Side-chain changes in a nanobody against acyl-CoA binding protein 1

The target was acyl-CoA binding protein 1, isoform A.

Target sequence: MSELQEFNQAAEDVKNLNTTPGDNDLLELYSLYKQATVGDCNTDKPGFLDFKGKAKWEAWNNRKGMSNTDAQAAYITKVKALIAAVGLKS

Starting nanobody: DVQLVESGGGLVQPGGSLRLSCAASGFTFSDYEMSWFRQAPGKEREFIGAIRWTGHYIYYADSEKGRFTISRDNSKNTLYLQMNSLRPEDTAVYYCAAVDAISFIFDEEEPYWGQGTLVTVSS

The two are predicted to dock like this:
């Protein structure tokens, strides 16, 4: 299975975790997903209507310089750790 | 058959208080971030604040100056908005919204919306 195929499988698996990840895990997954699928943060910092978006933007922007393939690998590793911890739904 | 139903709106005098409720059904409430918005006549919908799924993290709009408090009771599937020191400019339809945690990580957030409850602050 290629890294891209493993990445796509991990993105499907995260939807089926038995337990919803905590806030920090969700931000990490979000930032790696955006870095893997888009690359470096390319949007302006969100305005006052979306302070949730501020946390997301900062997490993504802090990944600047990480390659798409390194982000894919980190995403796969993170999802596998979550599966090991909480399992997948039947 | 997700449903969000706001209640507690009504007519209140300036300086008064109201507590709004949002009753949720059709989803696992503790997996969702809940938010309050309002829309005054002729204006765009305005974000008030949000509370994360466990209730331990609450955000308010930068314009909010501490008159409103958001809380949730996951055992009752209910979101609350306590509004104090109400002013005529607070007159609006108040909406609750729900977004699941998984949509968060895919940047695909599509909120479910309630029907709204009218708050009128006036003499």
């Amino acid at each position: 299975m290629s890294e891209l195929q493993e990445f796509n499988q991990a993105a499907e698996d995260v939807k089926n975790l038995n337990t919803t990840p905590g806030d920090n895990d969700l931000l990490e997954l979000y930032s790696l997903y955006k870095q893997a699928t888009v690359g470096d943060c390319n949007t302006d910092k969100p305005g006052f209507l979306d302070f949730k978006g501020k946390a997301k933007w900062e997490a993504w922007n802090n990944r600047k310089g990480m390659s798409n393939t390194d982000a894919q690998a980190a995403y796969i590793t993170k999802v596998k750790a979550l599966i090991a911890a909480v399992g997948l739904k039947s | 058959d997700v449903q969000l139903v706001e209640s507690g709106g009504g007519l209140v005098q300036p300086g008064g208080s109201l507590r709004l409720s949002c009753a949720a059904s059709g989803f696992t409430f503790s997996d969702y971030e809940m938010s309050w918005f309002r829309q005054a006549p002729g204006k765009e919908r305005e974000f008030i604040g949000a509370i994360r799924w466990t209730g331990h993290y609450i955000y308010y709009a930068d314009s909010e100056k501490g008159r409103f408090t958001i809380s949730r009771d996951n055992s009752k599937n209910t979101l609350y908005l306590q509004m104090n020191s109400l002013r005529p400019e607070d007159t609006a339809v108040y909406y609750c919204a729900a977004v699941d945690a998984i949509s968060f990580i895919f940047d695909e957030e599509e909120p479910y919306w309630g029907q709204g409850t009218l708050v009128t602050v006036s003499s």

All structures and changes in binding described here were predicted by computer, and none was measured in the lab.

Trial 1 made F104L in the binder's CDR3, and the predicted binding outlook was negative. Phe104 had rested against target Leu26, Leu27, Lys52 and Lys56, with its backbone hydrogen bonded to Lys56. Leucine is also hydrophobic but offers less surface, which may have mattered in this parent. The variant could not be placed reliably on the target, so the cause stayed uncertain. The starting design remained the parent.

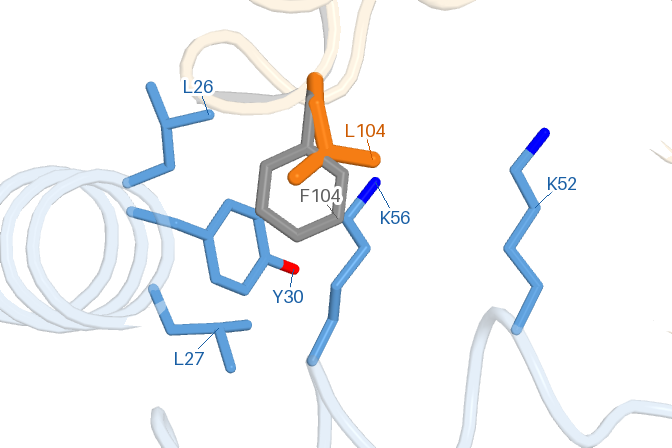
F104L near target Leu26, Leu27, Lys52 and Lys56, with the old side chain gray, the new one orange and target residues blue. Throughout, dashed lines are the polar contacts of just the one model drawn; the text goes by what most predictions agree on, which may be fewer bonds.

In trial 2, the F106W variant's predicted affinity sank below the parent's. Phe106, in CDR3, had sat among target Ala11, Val14, Lys15 and Tyr33, all on helices. No dependable pose emerged for tryptophan, although its fused rings were plausibly too large for that space. Phenylalanine was kept.

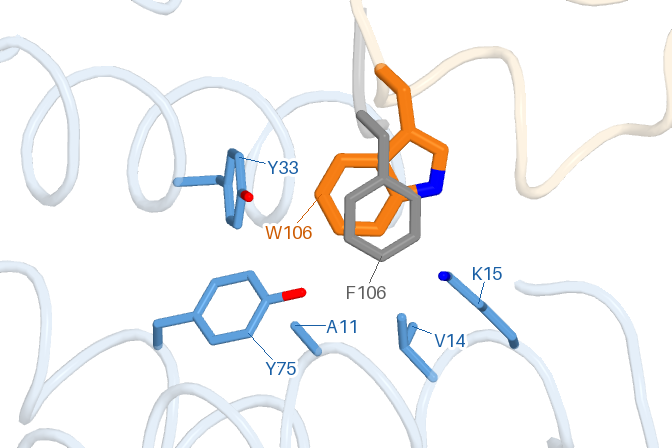
F106W among target Ala11, Val14, Lys15 and Tyr33.

Trial 3, R52S in CDR2, went down as a large predicted improvement on the parent. Arg52 had lain against target Asp23 and formed a salt bridge with it, whereas Ser52 hydrogen bonded to the same residue. Its neighbors adjusted as well. Binder Thr54 gained a hydrogen bond to Asp23, and binder Trp53 exchanged its bond to Asp23 for one to the backbone of target Pro21 while settling against target Thr20. Binder Tyr59 and Glu109 lost their contacts with target Lys52. The small serine probably let the loop fit more closely, outweighing the lost charge pairs. R52S was carried forward.

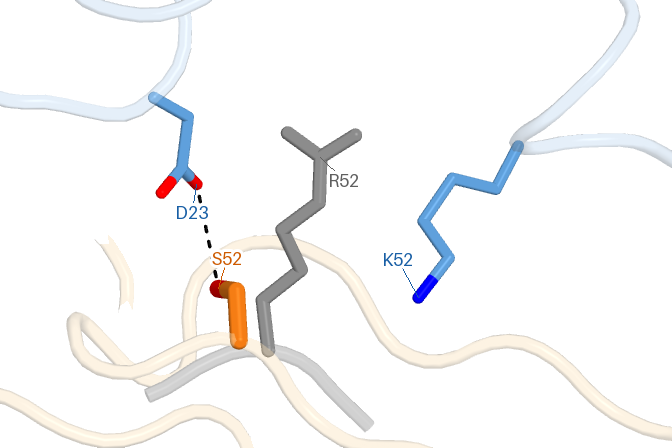
R52S with target Asp23 and Lys52.

Trial 4 introduced F106L, which, if tested, would be expected to come out far behind the new parent. Leucine preserved the hydrophobic character but removed the flat ring lying against target Val14, Tyr33 and their neighbors. Its own contacts could not be assigned with confidence, so an underfilled site was only an inference. The mutation was dropped.

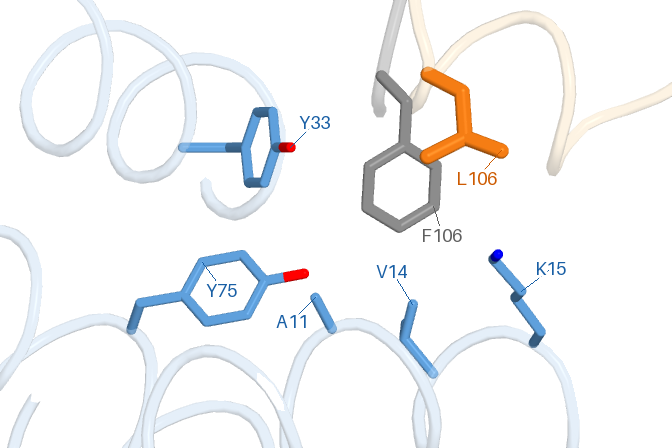
F106L beside target Ala11, Val14, Lys15 and Tyr33.

Trial 5 combined F104D and D107F in CDR3, and the direction of predicted binding was steeply downward. In this parent, Phe104 leaned on target Lys52, while Asp107 met target Tyr30 and formed salt bridges with target Lys34 and Lys56. Exchanging ring and acid presumably suited neither site. With no trustworthy pose, and the mutations made together, the loss could not be divided between them. Neither was kept.

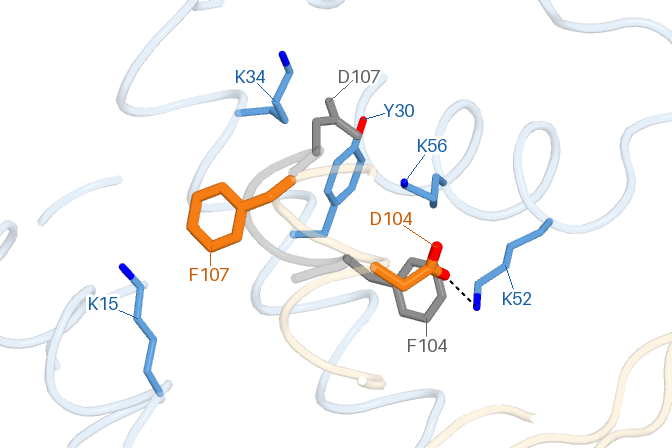
F104D and D107F with target Tyr30, Lys34, Lys52 and Lys56.

For I105Y in trial 6, the computed binding outlook was strongly negative. Ile105 of CDR3 had nestled among target Val14, Leu26, Leu29 and Tyr33. Tyrosine lay instead against target Leu26, Leu27 and Lys56, suggesting that it could not fit the original hydrophobic site. Binder Glu33 and Glu109 lost their salt bridges to target Lys52 and Lys56, respectively, and gains such as a bridge from binder Glu108 to target Lys15 did not appear to compensate. Isoleucine stayed.

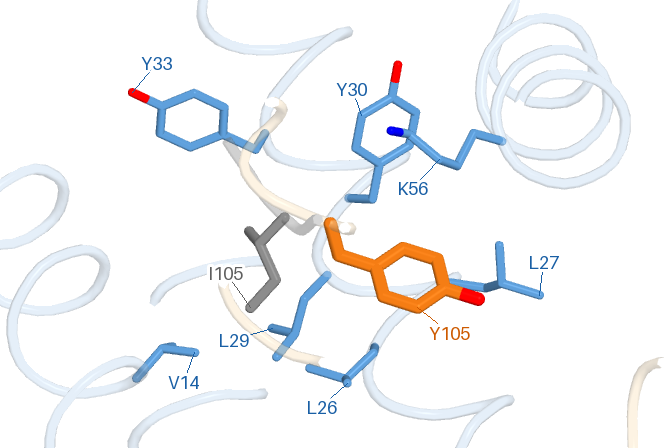
I105Y among target Val14, Leu26, Leu27, Leu29, Tyr33 and Lys56.

In trial 7, the Y57R variant's modelled affinity stayed about level with the parent's. Tyr57 in CDR2 had touched target Asp23. Arginine kept that contact, made a salt bridge there and hydrogen bonded to target Asn24. The cost of taking a flexible, charged side chain out of water may have cancelled these additions. The parent was unchanged.

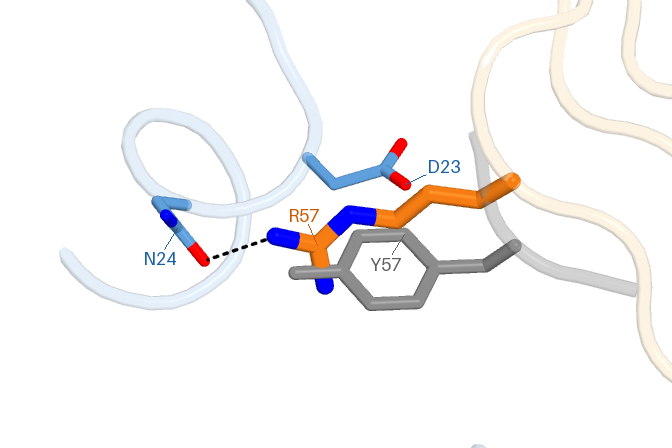
Y57R beside target Asp23 and Asn24.

Trial 8, F106Y, registered as a large predicted regression from the parent. Tyrosine retained the ring's contacts with target Ala11, Val14, Lys15 and Tyr33, and added hydrogen bonds to target Tyr75 and the Ala11 backbone. The contacts therefore did not explain the result. One possibility was that burying a hydroxyl cost more than the new bonds repaid. The binder kept Phe106.

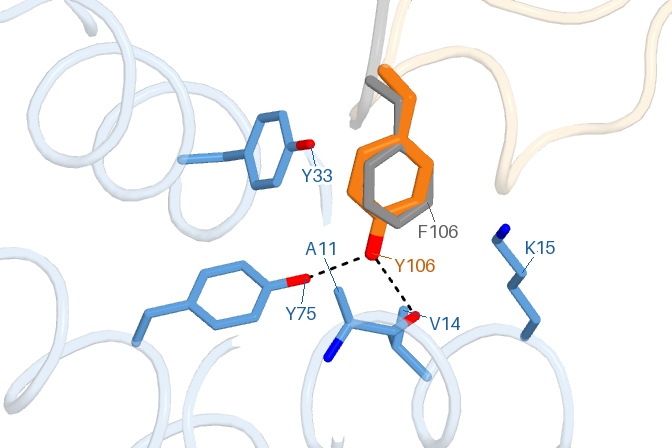
F106Y with target Ala11, Val14, Lys15, Tyr33 and Tyr75.

Trial 9 paired A101N with I105V in CDR3, a variant expected to fall far behind the parent if tested. Ala101 had only grazed target Thr20 and Leu26, while Ile105 occupied the hydrophobic patch around target Val14 and Leu29. Asparagine might have crowded the first site, or valine, a carbon shorter than isoleucine, might have left a gap in the second. The modelled complex was too uncertain to say, and both mutations were discarded.

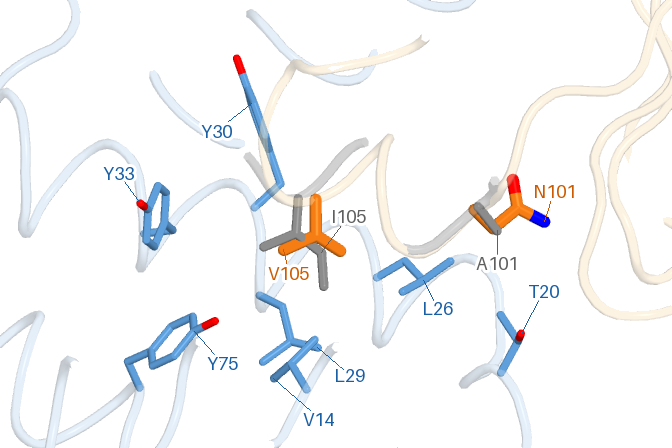
A101N and I105V near target Val14, Thr20, Leu26 and Leu29.

Trial 10 made D107V, and predicted binding moved sharply downward. Binder Asp107 had placed its negative charge by target Lys34 and Lys56, and valine cannot form salt bridges. No reliable pose was obtained, but leaving those lysines without this partner was a likely cause. Aspartate was retained.

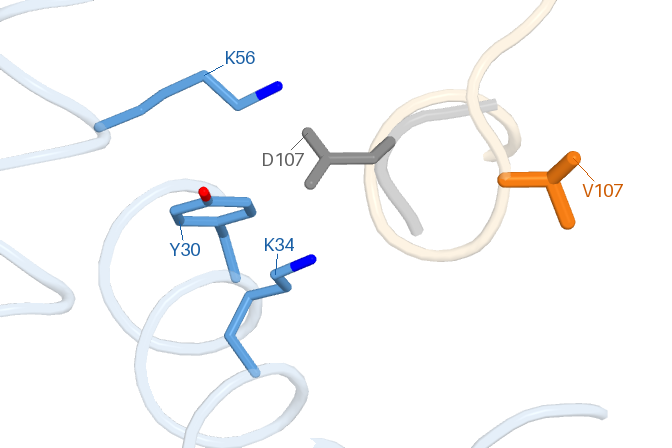
D107V laid onto the earlier design's pose, with target Tyr30, Lys34 and Lys56.

For D31L in trial 11, the predicted binding outlook was strongly negative. Asp31 in CDR1 had hydrogen bonded to Thr20 in a target loop. Leucine has a similar branched shape but no polar atoms in its side chain, so the loss of that bond may have contributed, though the variant's placement was unresolved. The mutation was set aside.

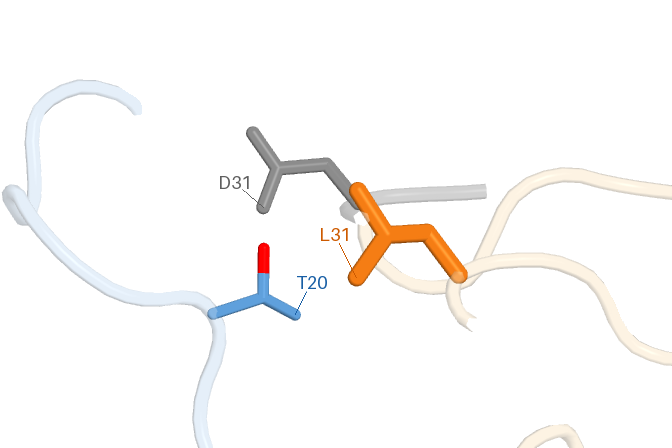
D31L beside target Thr20.

In trial 12, F104L was made on the parent carrying Ser52, and predicted affinity rose above that parent's. Leu104 kept the contact with target Lys52 and the backbone hydrogen bond to target Lys56. It also reached target Leu26, which Phe104 no longer did in this parent, and binder Phe47 in the framework gained contact with target Phe51. The same mutation had fared worse in trial 1, and the two parents differed only at position 52. The preferred side chain in CDR3 thus seemed to depend on how CDR2 was seated. F104L joined R52S in the parent.

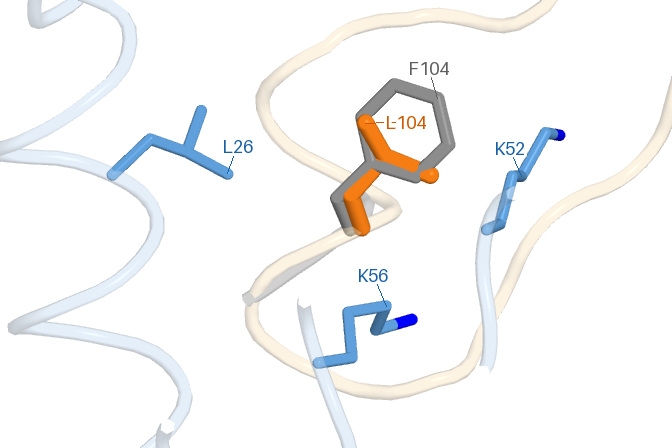
F104L with target Leu26, Lys52 and Lys56.

Trial 13, A101P, counted as a large computed regression from this parent. Proline pressed against target Thr20, where alanine had made only slight contact. Binder Leu104 gained packing against target Tyr30 and Lys56 but lost its backbone hydrogen bond to Lys56, and binder Trp53 lost its bond to the backbone of target Pro21. Proline restricts backbone geometry, and it may have bent CDR3 enough to spoil these bonds. Alanine stayed.

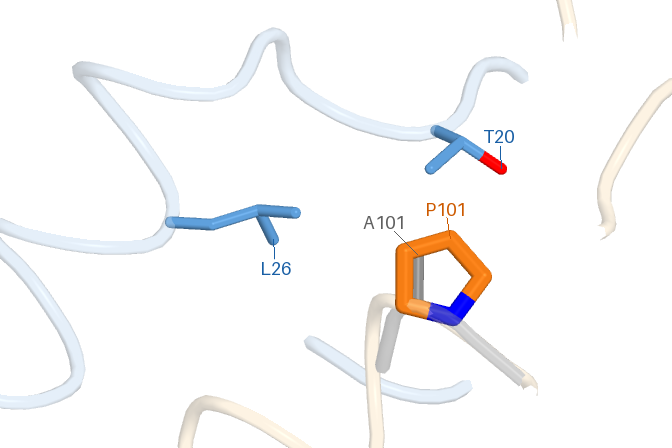
A101P near target Thr20 and Leu26.

Trial 14 introduced S35Y in CDR1, which would be expected to test about level with the parent. Ser35 had no consistent contact with the target, and even the much larger tyrosine merely brushed target Lys52. The position seemed too peripheral for this change to matter, and serine was kept.

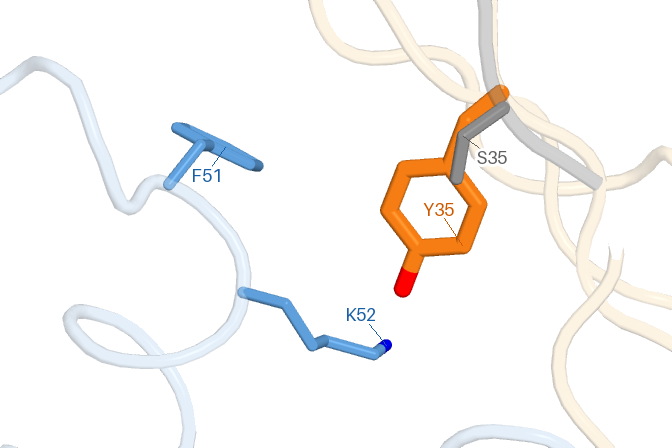
S35Y near target Phe51 and Lys52.

Trial 15 combined S52R and I105V, and modelled binding headed steeply downward. Arg52 recovered its salt bridge to target Asp23, but the hydrogen bonds from binder Thr54 to Asp23 and from binder Trp53 to target Pro21 disappeared. Val105 reached only target Leu29, whereas isoleucine had also met Val14 and Leu26. Either the disturbed CDR2 bonds or the thinner packing could have been responsible, and neither mutation was adopted.

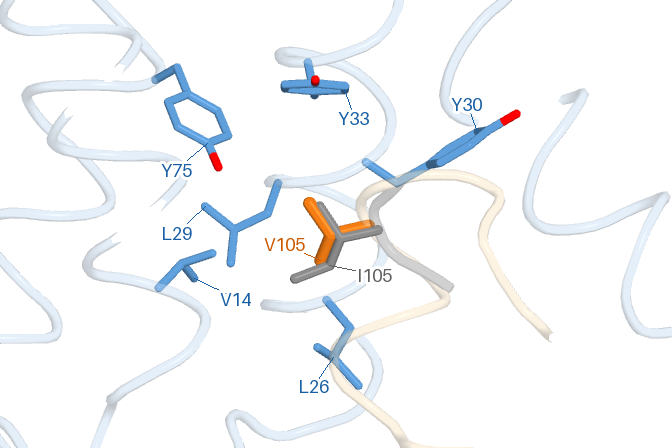
I105V among target Val14, Leu26 and Leu29.

For E109W in trial 16, the computed binding outlook was strongly negative. Glu109 in CDR3 had formed a salt bridge with target Lys56, while tryptophan lay against target Leu49 and Asp50 instead. Binder Glu33 also lost its bridge to target Lys52, and binder Leu104 came away from target Leu26. Aromatic bulk was apparently a poor substitute for negative charge near these lysines. The parent stood.

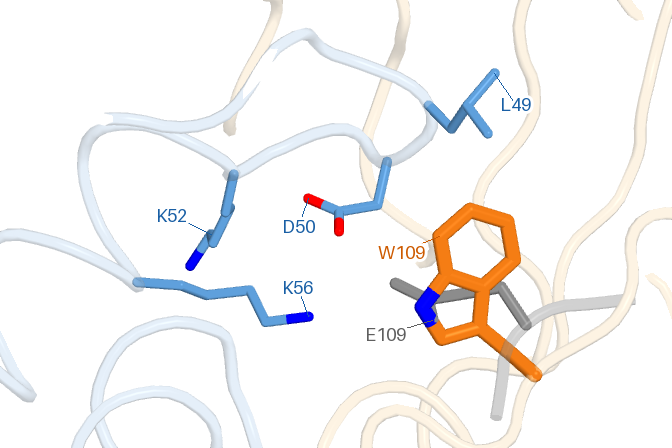
E109W with target Leu49, Asp50, Lys52 and Lys56.

In trial 17, the variant with Y57S in CDR2 and V99I in CDR3 rose above the parent in predicted affinity. Where Tyr57 had simply rested against target Asp23, serine hydrogen bonded to it through both side chain and backbone. Val99 had made no lasting target contact, and isoleucine just skimmed target Lys52. The bonds to Asp23 offered a plausible explanation, but neither mutation was tried alone, so the gain belonged to the pair. Both were carried forward.

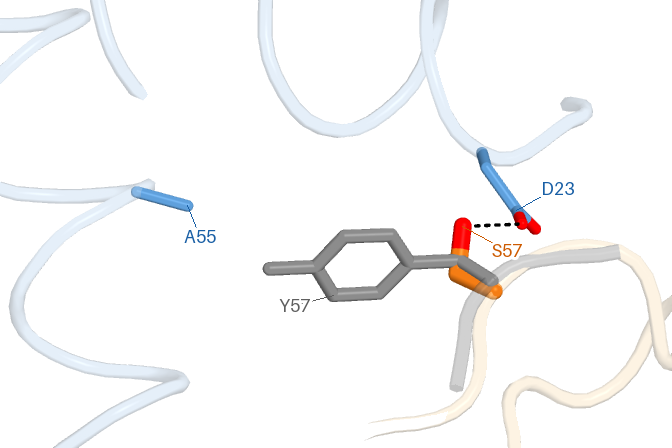
Y57S with target Asp23 and Ala55.

Trial 18, S52R alone, amounted to a large predicted regression from the updated parent. It removed the serine that hydrogen bonded to target Asp23, and the variant found no convincing position on the target. Together with trial 3, this suggested that arginine was too bulky here despite its complementary charge. Serine was retained.

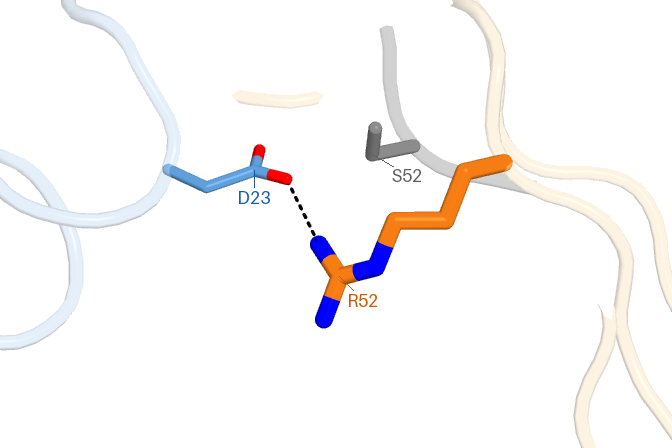
S52R beside target Asp23.

The best design overall was that of trial 17, carrying R52S, Y57S, V99I and F104L. It was predicted to bind far better than the starting nanobody, and its interface was modelled with confidence.

Final sequence: DVQLVESGGGLVQPGGSLRLSCAASGFTFSDYEMSWFRQAPGKEREFIGAISWTGHSIYYADSEKGRFTISRDNSKNTLYLQMNSLRPEDTAVYYCAAIDAISLIFDEEEPYWGQGTLVTVSS

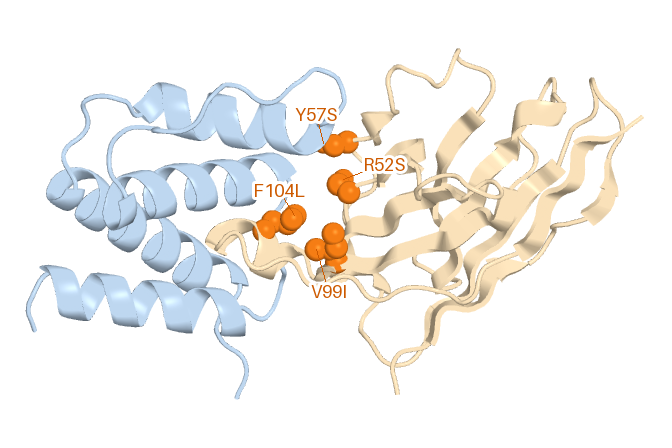
The whole final complex, with the target pale blue, the binder pale orange and side chains that differ from the start as orange spheres.

Against the target's helices, the predictions favored closely sized hydrophobic side chains in CDR3. Binder Phe106 suited the site formed by target Ala11, Val14, Lys15 and Tyr33 better than tryptophan, leucine or tyrosine did. Binder Ile105 covered target Val14, Leu26 and Leu29. Tyrosine fared poorly there, as did valine, though valine appeared only alongside other mutations. At binder position 104, leucine was preferred only once Ser52 was present.

Around target Asp23, the predictions favored small hydrogen-bonding side chains, namely binder Ser52, Thr54 and, with less certainty, Ser57. Binder Trp53 and Asp31 held the adjoining target loop at Thr20. Target Lys34, Lys52 and Lys56 were matched by the binder's acidic Glu33, Asp107 and Glu109, while binder Phe47, Tyr59, Ala61 and Asp62 covered the patch at target Phe48 and Phe51.

The changes to avoid in the binder were arginine at 52, proline at 101, and hydrophobic replacements for the acids at 31, 107 and 109. Added contacts alone were a poor guide to predicted binding, which tended to favor side chains that fitted their own site and left their neighbors well placed.